The target is a hydantoinase B/oxoprolinase domain-containing protein from an unclassified Mesorhizobium.

Target sequence: MPGVPDEVIRACHDAIESAAAPFGATRVRVSSAGLVRQLSRDTISAPVEVSIDYVRQGSVETRQAPIKCELNATGSVIGLT

Starting nanobody, numbered sequentially along its chain: EVQLVESGGGLVQPGGSLRLSCAASGFAIILGSMAWFRQAPGKEREFVAESRPPGGTNYGASVVGRFTMSRDDSKNTVYLQMNSLRAEDTAVYYCAARTGAGGRGRFDYWGQGTLVTVSS

All structures and binding outcomes here are computed predictions, and experiments might show something different.

## I30Q and G55Y

Assume I30Q and G55Y are introduced into the starting binder. Is binding predicted to drop? Yes, sharply, and the variant has no reliable modelled position on the target.

The binder's I30, in CDR1, originally rests against target I52, R63, Q64, A65 and I67, while its backbone hydrogen-bonds to target Y54. In CDR2, the backbone of G55 bonds to target E61. Glutamine may be too polar for the first site, or tyrosine too bulky for the second. The starting design remains the current lead.

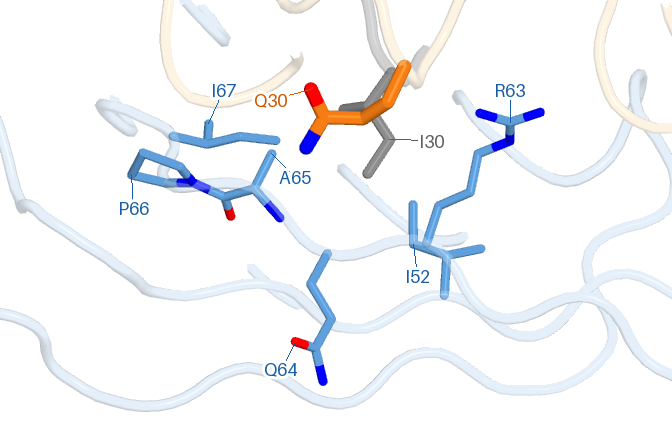
I30Q, overlaid on the earlier pose near target I52, A65 and I67, with the old side chain gray, the new one orange and target residues blue. The close-ups each come from a single predicted structure, whose polar contacts are dashed; the text follows the consensus of the predictions, so the two can differ.

## S33D and G56A

Do S33D and G56A make the binder stick better in the model? No, predicted binding stays roughly where it was.

In CDR1, S33 only grazes target F23, whereas aspartate lies against it. In CDR2, alanine loses the faint contact G56 had with target R56. A charged carboxylate is a poor partner for an aromatic face, which may explain why closer contact brings no clear gain. Neither substitution is kept.

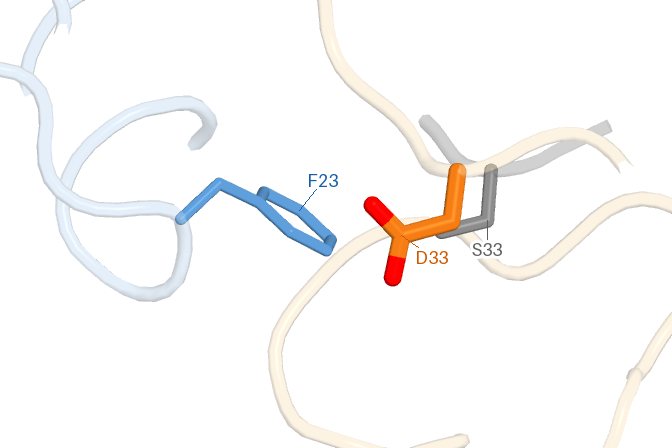
S33D beside target F23.

## G56T and G100D

Do G56T and G100D make the modelled association less stable? No, it is predicted to become more stable.

Threonine, whose hydroxyl can accept a hydrogen bond, turns a glancing contact with target R56 into such a bond. In CDR3, D100 just brushes target F23, as glycine did. Nearby, the backbone bond to target R63 passes from binder P53 to P54, P54 leaves F23, and I30 loses its bond to target Y54. The new bond at T56 is a plausible source of the gain, though the pair is tested together. This variant becomes the current lead.

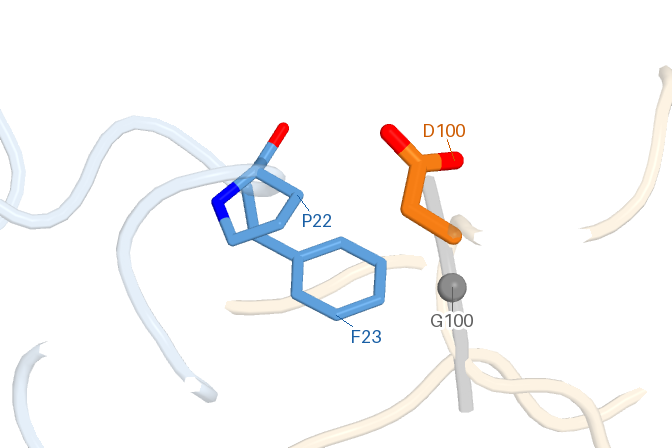
G100D near target P22 and F23.

## T56G and D100A

What would you expect from applying T56G and D100A to the current lead? Expect weaker binding, according to the prediction.

Glycine gives up the hydrogen bond to target R56 and only skims target E61. A100 sits closer to target P22 and F23 than aspartate did, but binder L31 loses target A19 and P54 loses its backbone bond to target R63. The extra nonpolar contact apparently cannot repay these losses, so T56 and D100 stay.

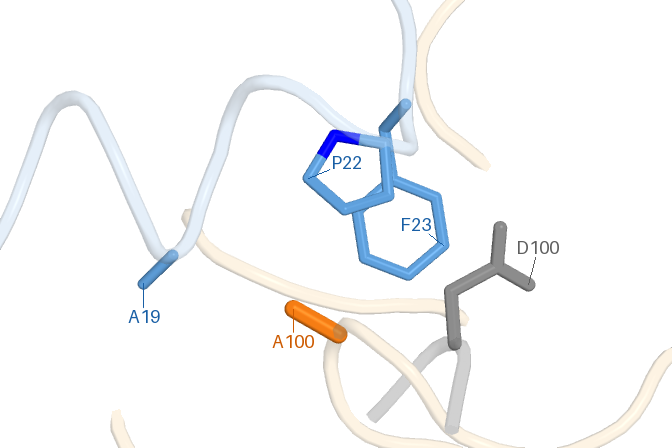
D100A with target A19, P22 and F23.

## T99L and D100S

Suppose the binder takes T99L and D100S. Is binding predicted to fall? Yes, steeply, with no dependable bound arrangement.

Both original CDR3 residues make only slight contact with target F23, so their contacts do not explain a loss this large. Replacing them might alter the shape of the loop. The current lead stands.

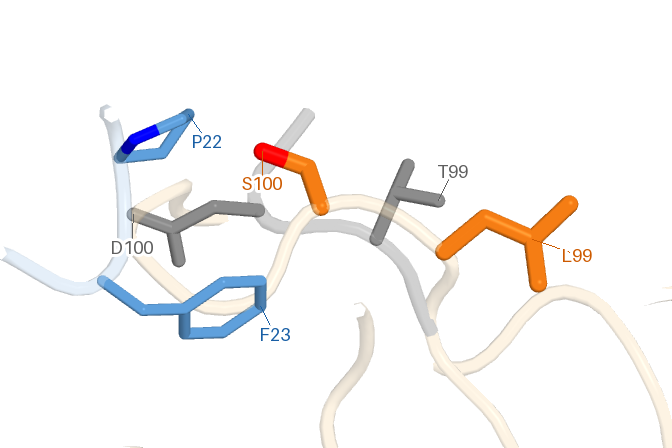
D100S and T99L, overlaid on the earlier pose near target P22 and F23.

## I30K and P53I

Would I30K with P53I improve the predicted grip? No, it becomes far worse, and the model cannot place the binder with confidence.

Lysine brings a positive charge to the partly hydrophobic site of I30, close to target R63. Isoleucine replaces a rigid CDR2 proline that lies against target F23 and Y54. Either could be disruptive, and both are dropped.

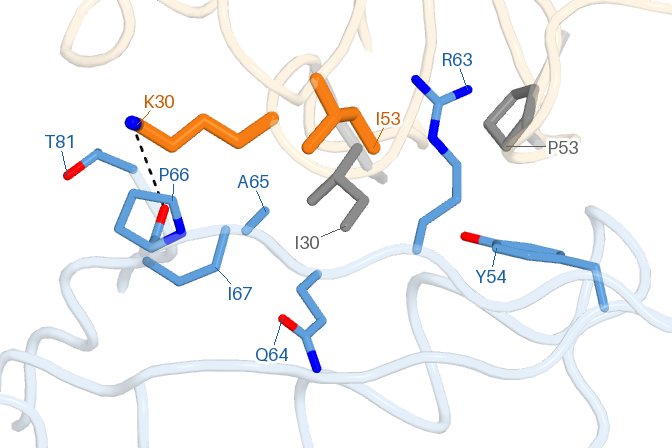
I30K and P53I with target Y54, R63, A65 and I67.

## G32A and P53E

Is the complex predicted to be less stable with G32A and P53E? Yes, much less, and its geometry becomes uncertain.

G32, in CDR1, has only marginal contact with target F23, and alanine adds just a methyl group. Glutamate puts a flexible, charged side chain where proline met the rings of target F23 and Y54. That looks the likelier problem, although this pair cannot prove it. The current lead is unchanged.

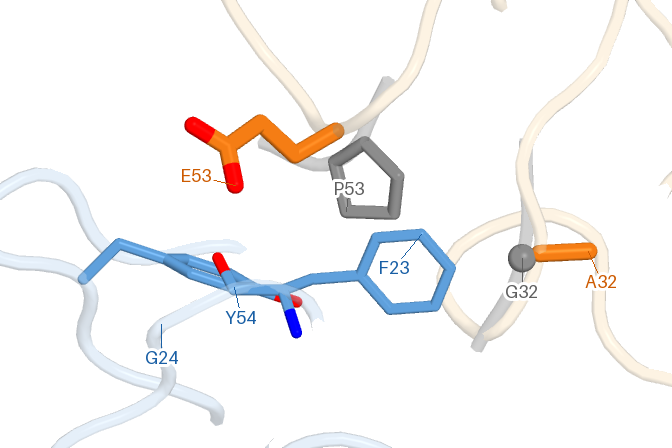
P53E and G32A, overlaid on the earlier pose near target F23 and Y54.

## G32W and P53Y

What should happen with two aromatic substitutions, G32W and P53Y? Expect much weaker binding in the model.

Y53 still meets target F23 and Y54, while W32 finds no lasting contact. Binder A28 loses target T81, and P54 loses its backbone bond to target R63. Touching the same partners evidently is not enough, perhaps because proline also holds the loop in shape. Neither is carried forward.

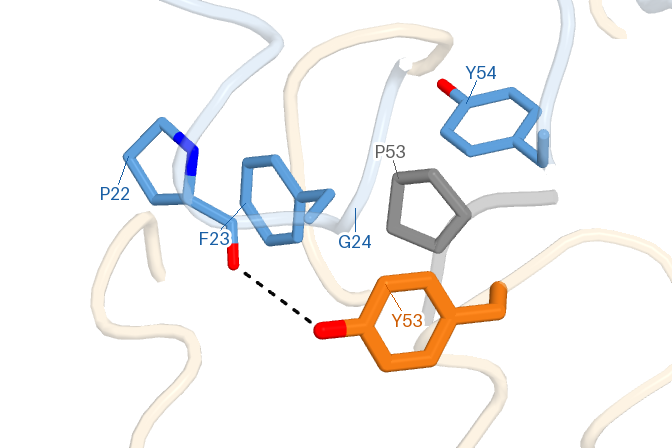
P53Y with target P22, F23 and Y54.

## T56D and T99F

Assume T56D and T99F are made. Does predicted binding drop? Yes, it does.

D56 replaces the hydrogen bond to target R56 with a salt bridge, and F99 stays as peripheral to target F23 as threonine was. Backbone bonds return at binder I30 and G55, but the one from P54 to target R63 goes, and binder R71 comes near that similarly charged arginine. An exposed salt bridge competes with water and may be worth little here, or F99 may be the cost. The current lead holds.

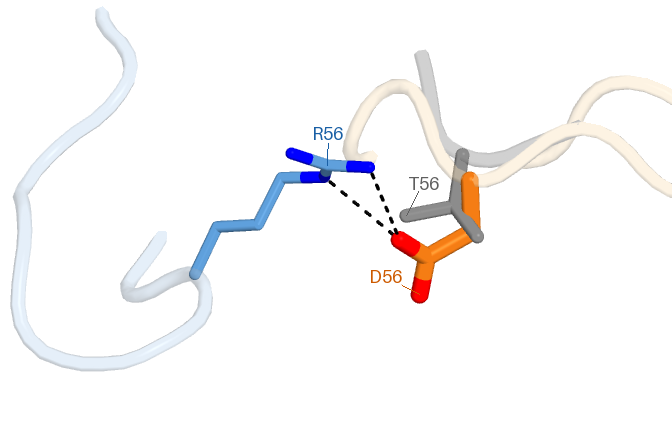
T56D beside target R56.

## A28V and I30L

Do the conservative substitutions A28V and I30L help the modelled binder stick? No, predicted binding is far worse, with no trustworthy placement.

In CDR1, A28 fits against target I67 and T81, and I30 shares I67. Valine adds bulk, while leucine moves a branch point. Both remain hydrophobic, suggesting that shape matters here as well as greasiness. A28 and I30 stay.

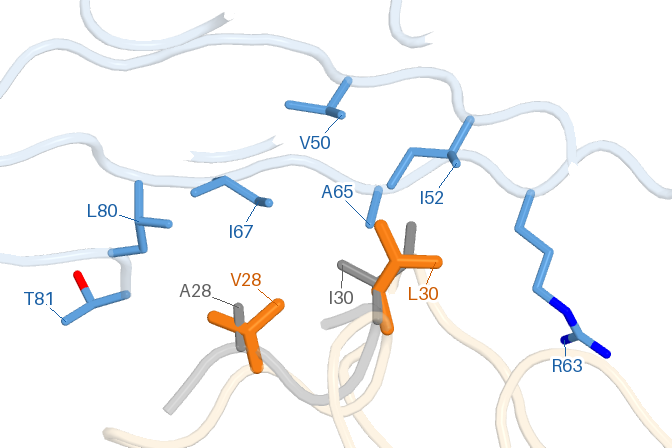
I30L and A28V with target I52, A65, I67 and T81.

## I30W and D100F

Do I30W and D100F destabilize the predicted association? Yes, severely, and no convincing complex emerges.

Tryptophan is probably too large for the space I30 occupies between target I52, A65 and I67. Phenylalanine could in principle build on the slight contact of D100 with target F23, but there is no reliable structure in which to check. The pair is discarded.

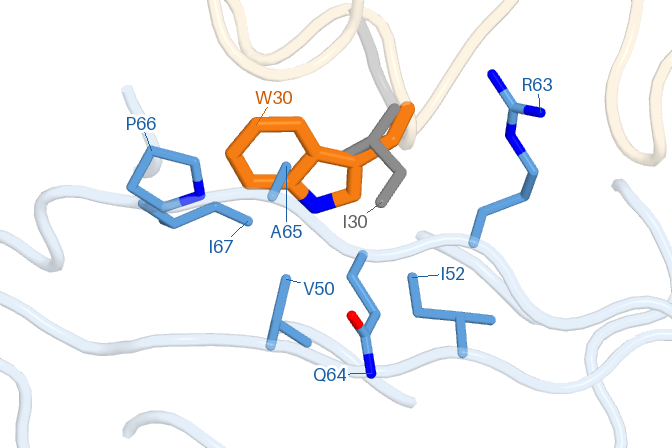
I30W, overlaid on the earlier pose near target I52, A65 and I67.

## I30W and P53M

What would you expect if I30W came with P53M instead? Expect far weaker predicted binding, again without a settled position.

Methionine is nonpolar enough for target F23 and Y54, but lacks the backbone constraint of proline. Two different partners now give the same outcome with W30, which raises suspicion of the tryptophan without isolating it. The current lead remains.

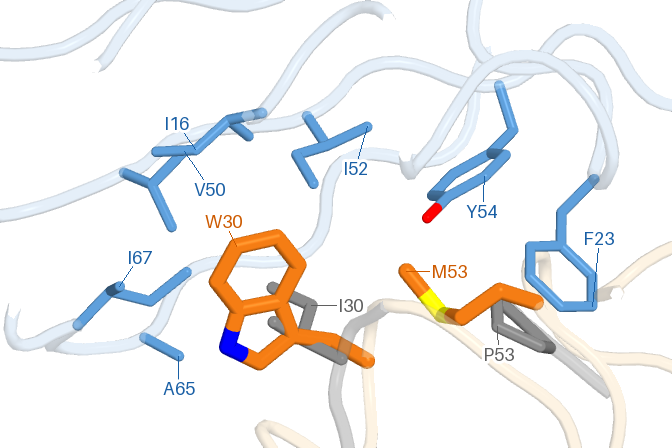
I30W and P53M, overlaid on the earlier pose near target F23, I52, Y54 and I67.

## S33I and D108A

Suppose S33I and D108A are introduced. Is binding predicted to decline? No, it is predicted to rise greatly.

Where serine grazed target F23, isoleucine presses a hydrocarbon surface against the ring. Aspartate also reached F23 without clear benefit, so the nonpolar character of the contact probably matters. Position 108, in CDR3, has no stable target contact before or after, though removing its charge could help indirectly. This variant becomes the current lead, carrying T56 and D100 along.

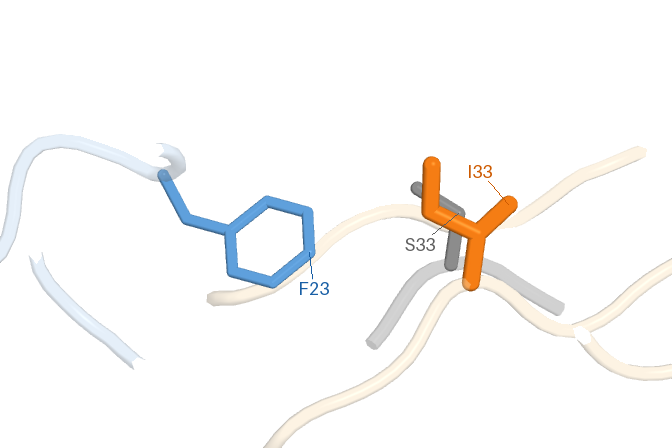
S33I beside target F23.

## P54L and T99F

Do P54L and T99F tighten predicted binding? No, they make it much worse.

The binder's P54 nestles against target Y54, R56 and R63, with a backbone bond to R63. Leucine keeps only Y54, and F99 remains at the fringe of target F23. Binder T56 loses its bond to target R56 and I30 loses target I67, despite some gains, including a salt bridge from framework D73 to target R63. The proline seems to position its neighbours, although F99 may share the blame. Neither is kept.

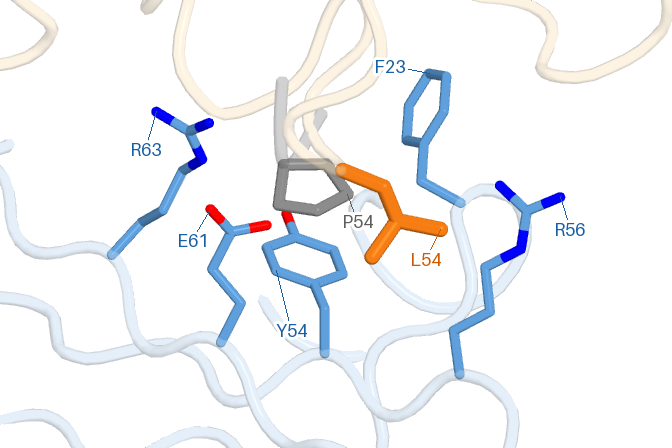
P54L with target Y54, R56 and R63.

## G26F and G32R

Is the modelled complex less stable with G26F and G32R? Yes, its predicted stability falls.

Both substitutions replace CDR1 glycines. F26 reaches target T81 no better than glycine did, R32 loses the faint contact with target F23, and binder L31 slips off target I67. The added bulk buys no new contact and may disturb the loop. The current lead stays.

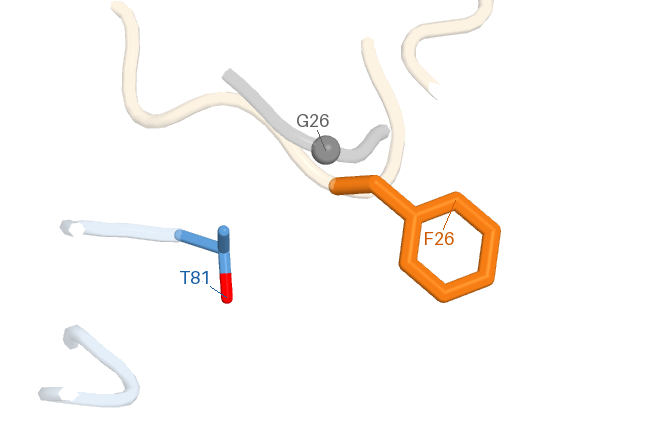
G26F near target T81.

## I30T and I33V

What would you expect from I30T together with I33V? Expect a large predicted loss, with the binding arrangement left unresolved.

Both retain the branching of isoleucine but are smaller. Threonine brings a hydroxyl toward target I52 and I67, and valine offers less surface to target F23. Since the binder was placed reliably with serine at position 33, I30T is the likelier cause. Both isoleucines are retained.

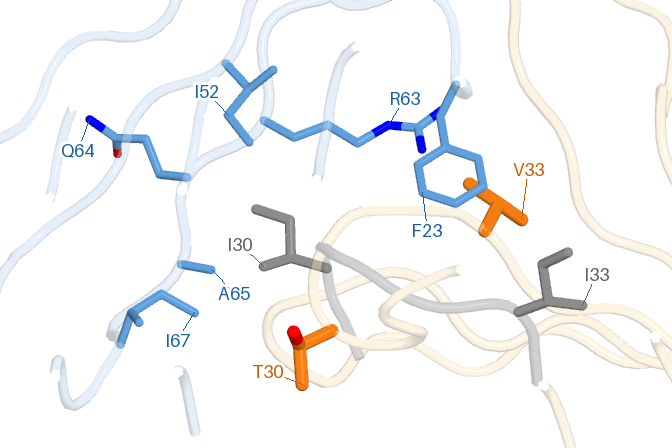
I30T and I33V with target F23, I52, A65 and I67.

## G32F and T56E

Assume G32F and T56E are introduced. Is binding predicted to drop? No, it is predicted to stay about level.

F32 only brushes target F23, and E56 trades the hydrogen bond to target R56 for a slight contact. Binder A28 loses target T81, while I30 and L31 lose target I67. The contacts do not explain why this costs so little, but they show that neither G32 nor the T56 bond is indispensable in the model. The current lead is kept.

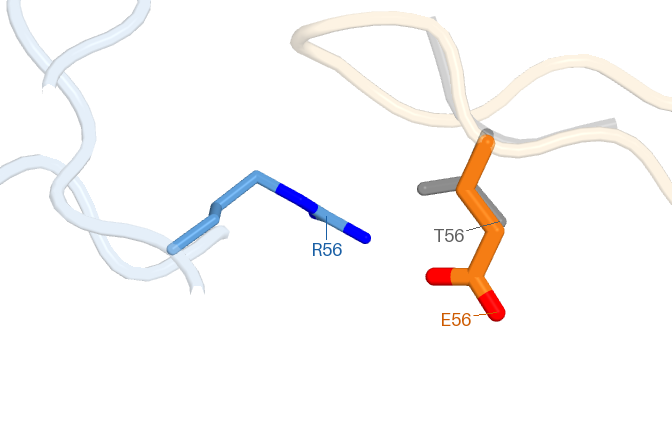
T56E beside target R56.

## I33F and P53I

Would I33F and P53I make the binder stick better in the prediction? No, far worse.

F33 still lies against target F23, but I53 leaves that ring for target Y54 and R63. Binder I30 loses target I67, L31 loses target A19, and P54 loses its backbone bond to target R63, although I30 and G55 regain backbone bonds. This fits a structural role for P53, without clearing the larger F33. Neither is adopted.

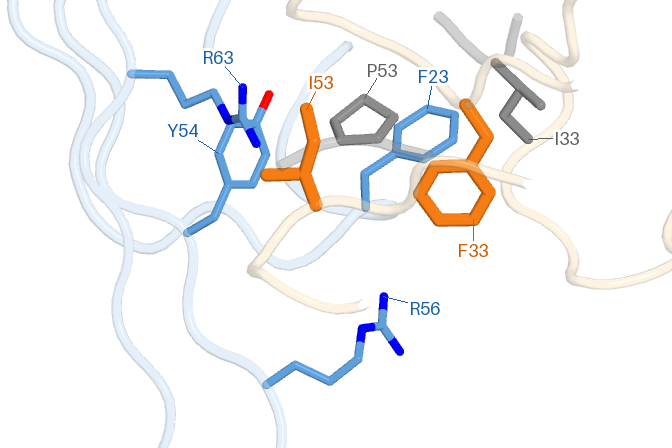
P53I and I33F with target F23, Y54, R56 and R63.

## What this target wants

The best design overall carries S33I, G56T, G100D and D108A. It is predicted to bind far better than the starting nanobody, with a confidently modelled interface.

Final sequence: EVQLVESGGGLVQPGGSLRLSCAASGFAIILGIMAWFRQAPGKEREFVAESRPPGTTNYGASVVGRFTMSRDDSKNTVYLQMNSLRAEDTAVYYCAARTDAGGRGRFAYWGQGTLVTVSS

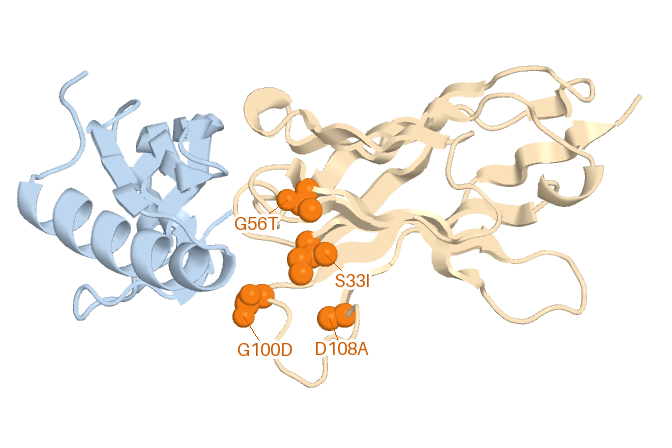
The final complex, with the target pale blue, the binder pale orange and the side chains that differ from the start as orange spheres.

The predictions favor a closely fitted, nonpolar CDR1. The binder's small A28 meets target I67 and T81, I30 lies across target I52, R63 to A65 and I67, and L31 contacts target I16, A19, A20, I67 and L80. Isoleucine at binder position 33 covers target F23 and accompanies the largest gain.

In CDR2, they favor both prolines, with P53 against target F23 and P54 against target Y54, R56 and R63, bonding to R63 through its backbone. A small hydrogen-bonding threonine at binder position 56 suits target R56, while variants with an acidic residue there bring no improvement. In CDR3, D100 ends up against target P22 and F23, though the separate contributions of D100 and A108 are unknown.

The predictions argue most strongly against replacing binder I30 or P53, since every variant that does so fares far worse, and also against replacing P54 or T99. Substitutions always come in pairs here, so these attributions remain inferences. Large side chains added at the margins, at binder positions 26, 32 and 99, gain no firm contact and are best avoided.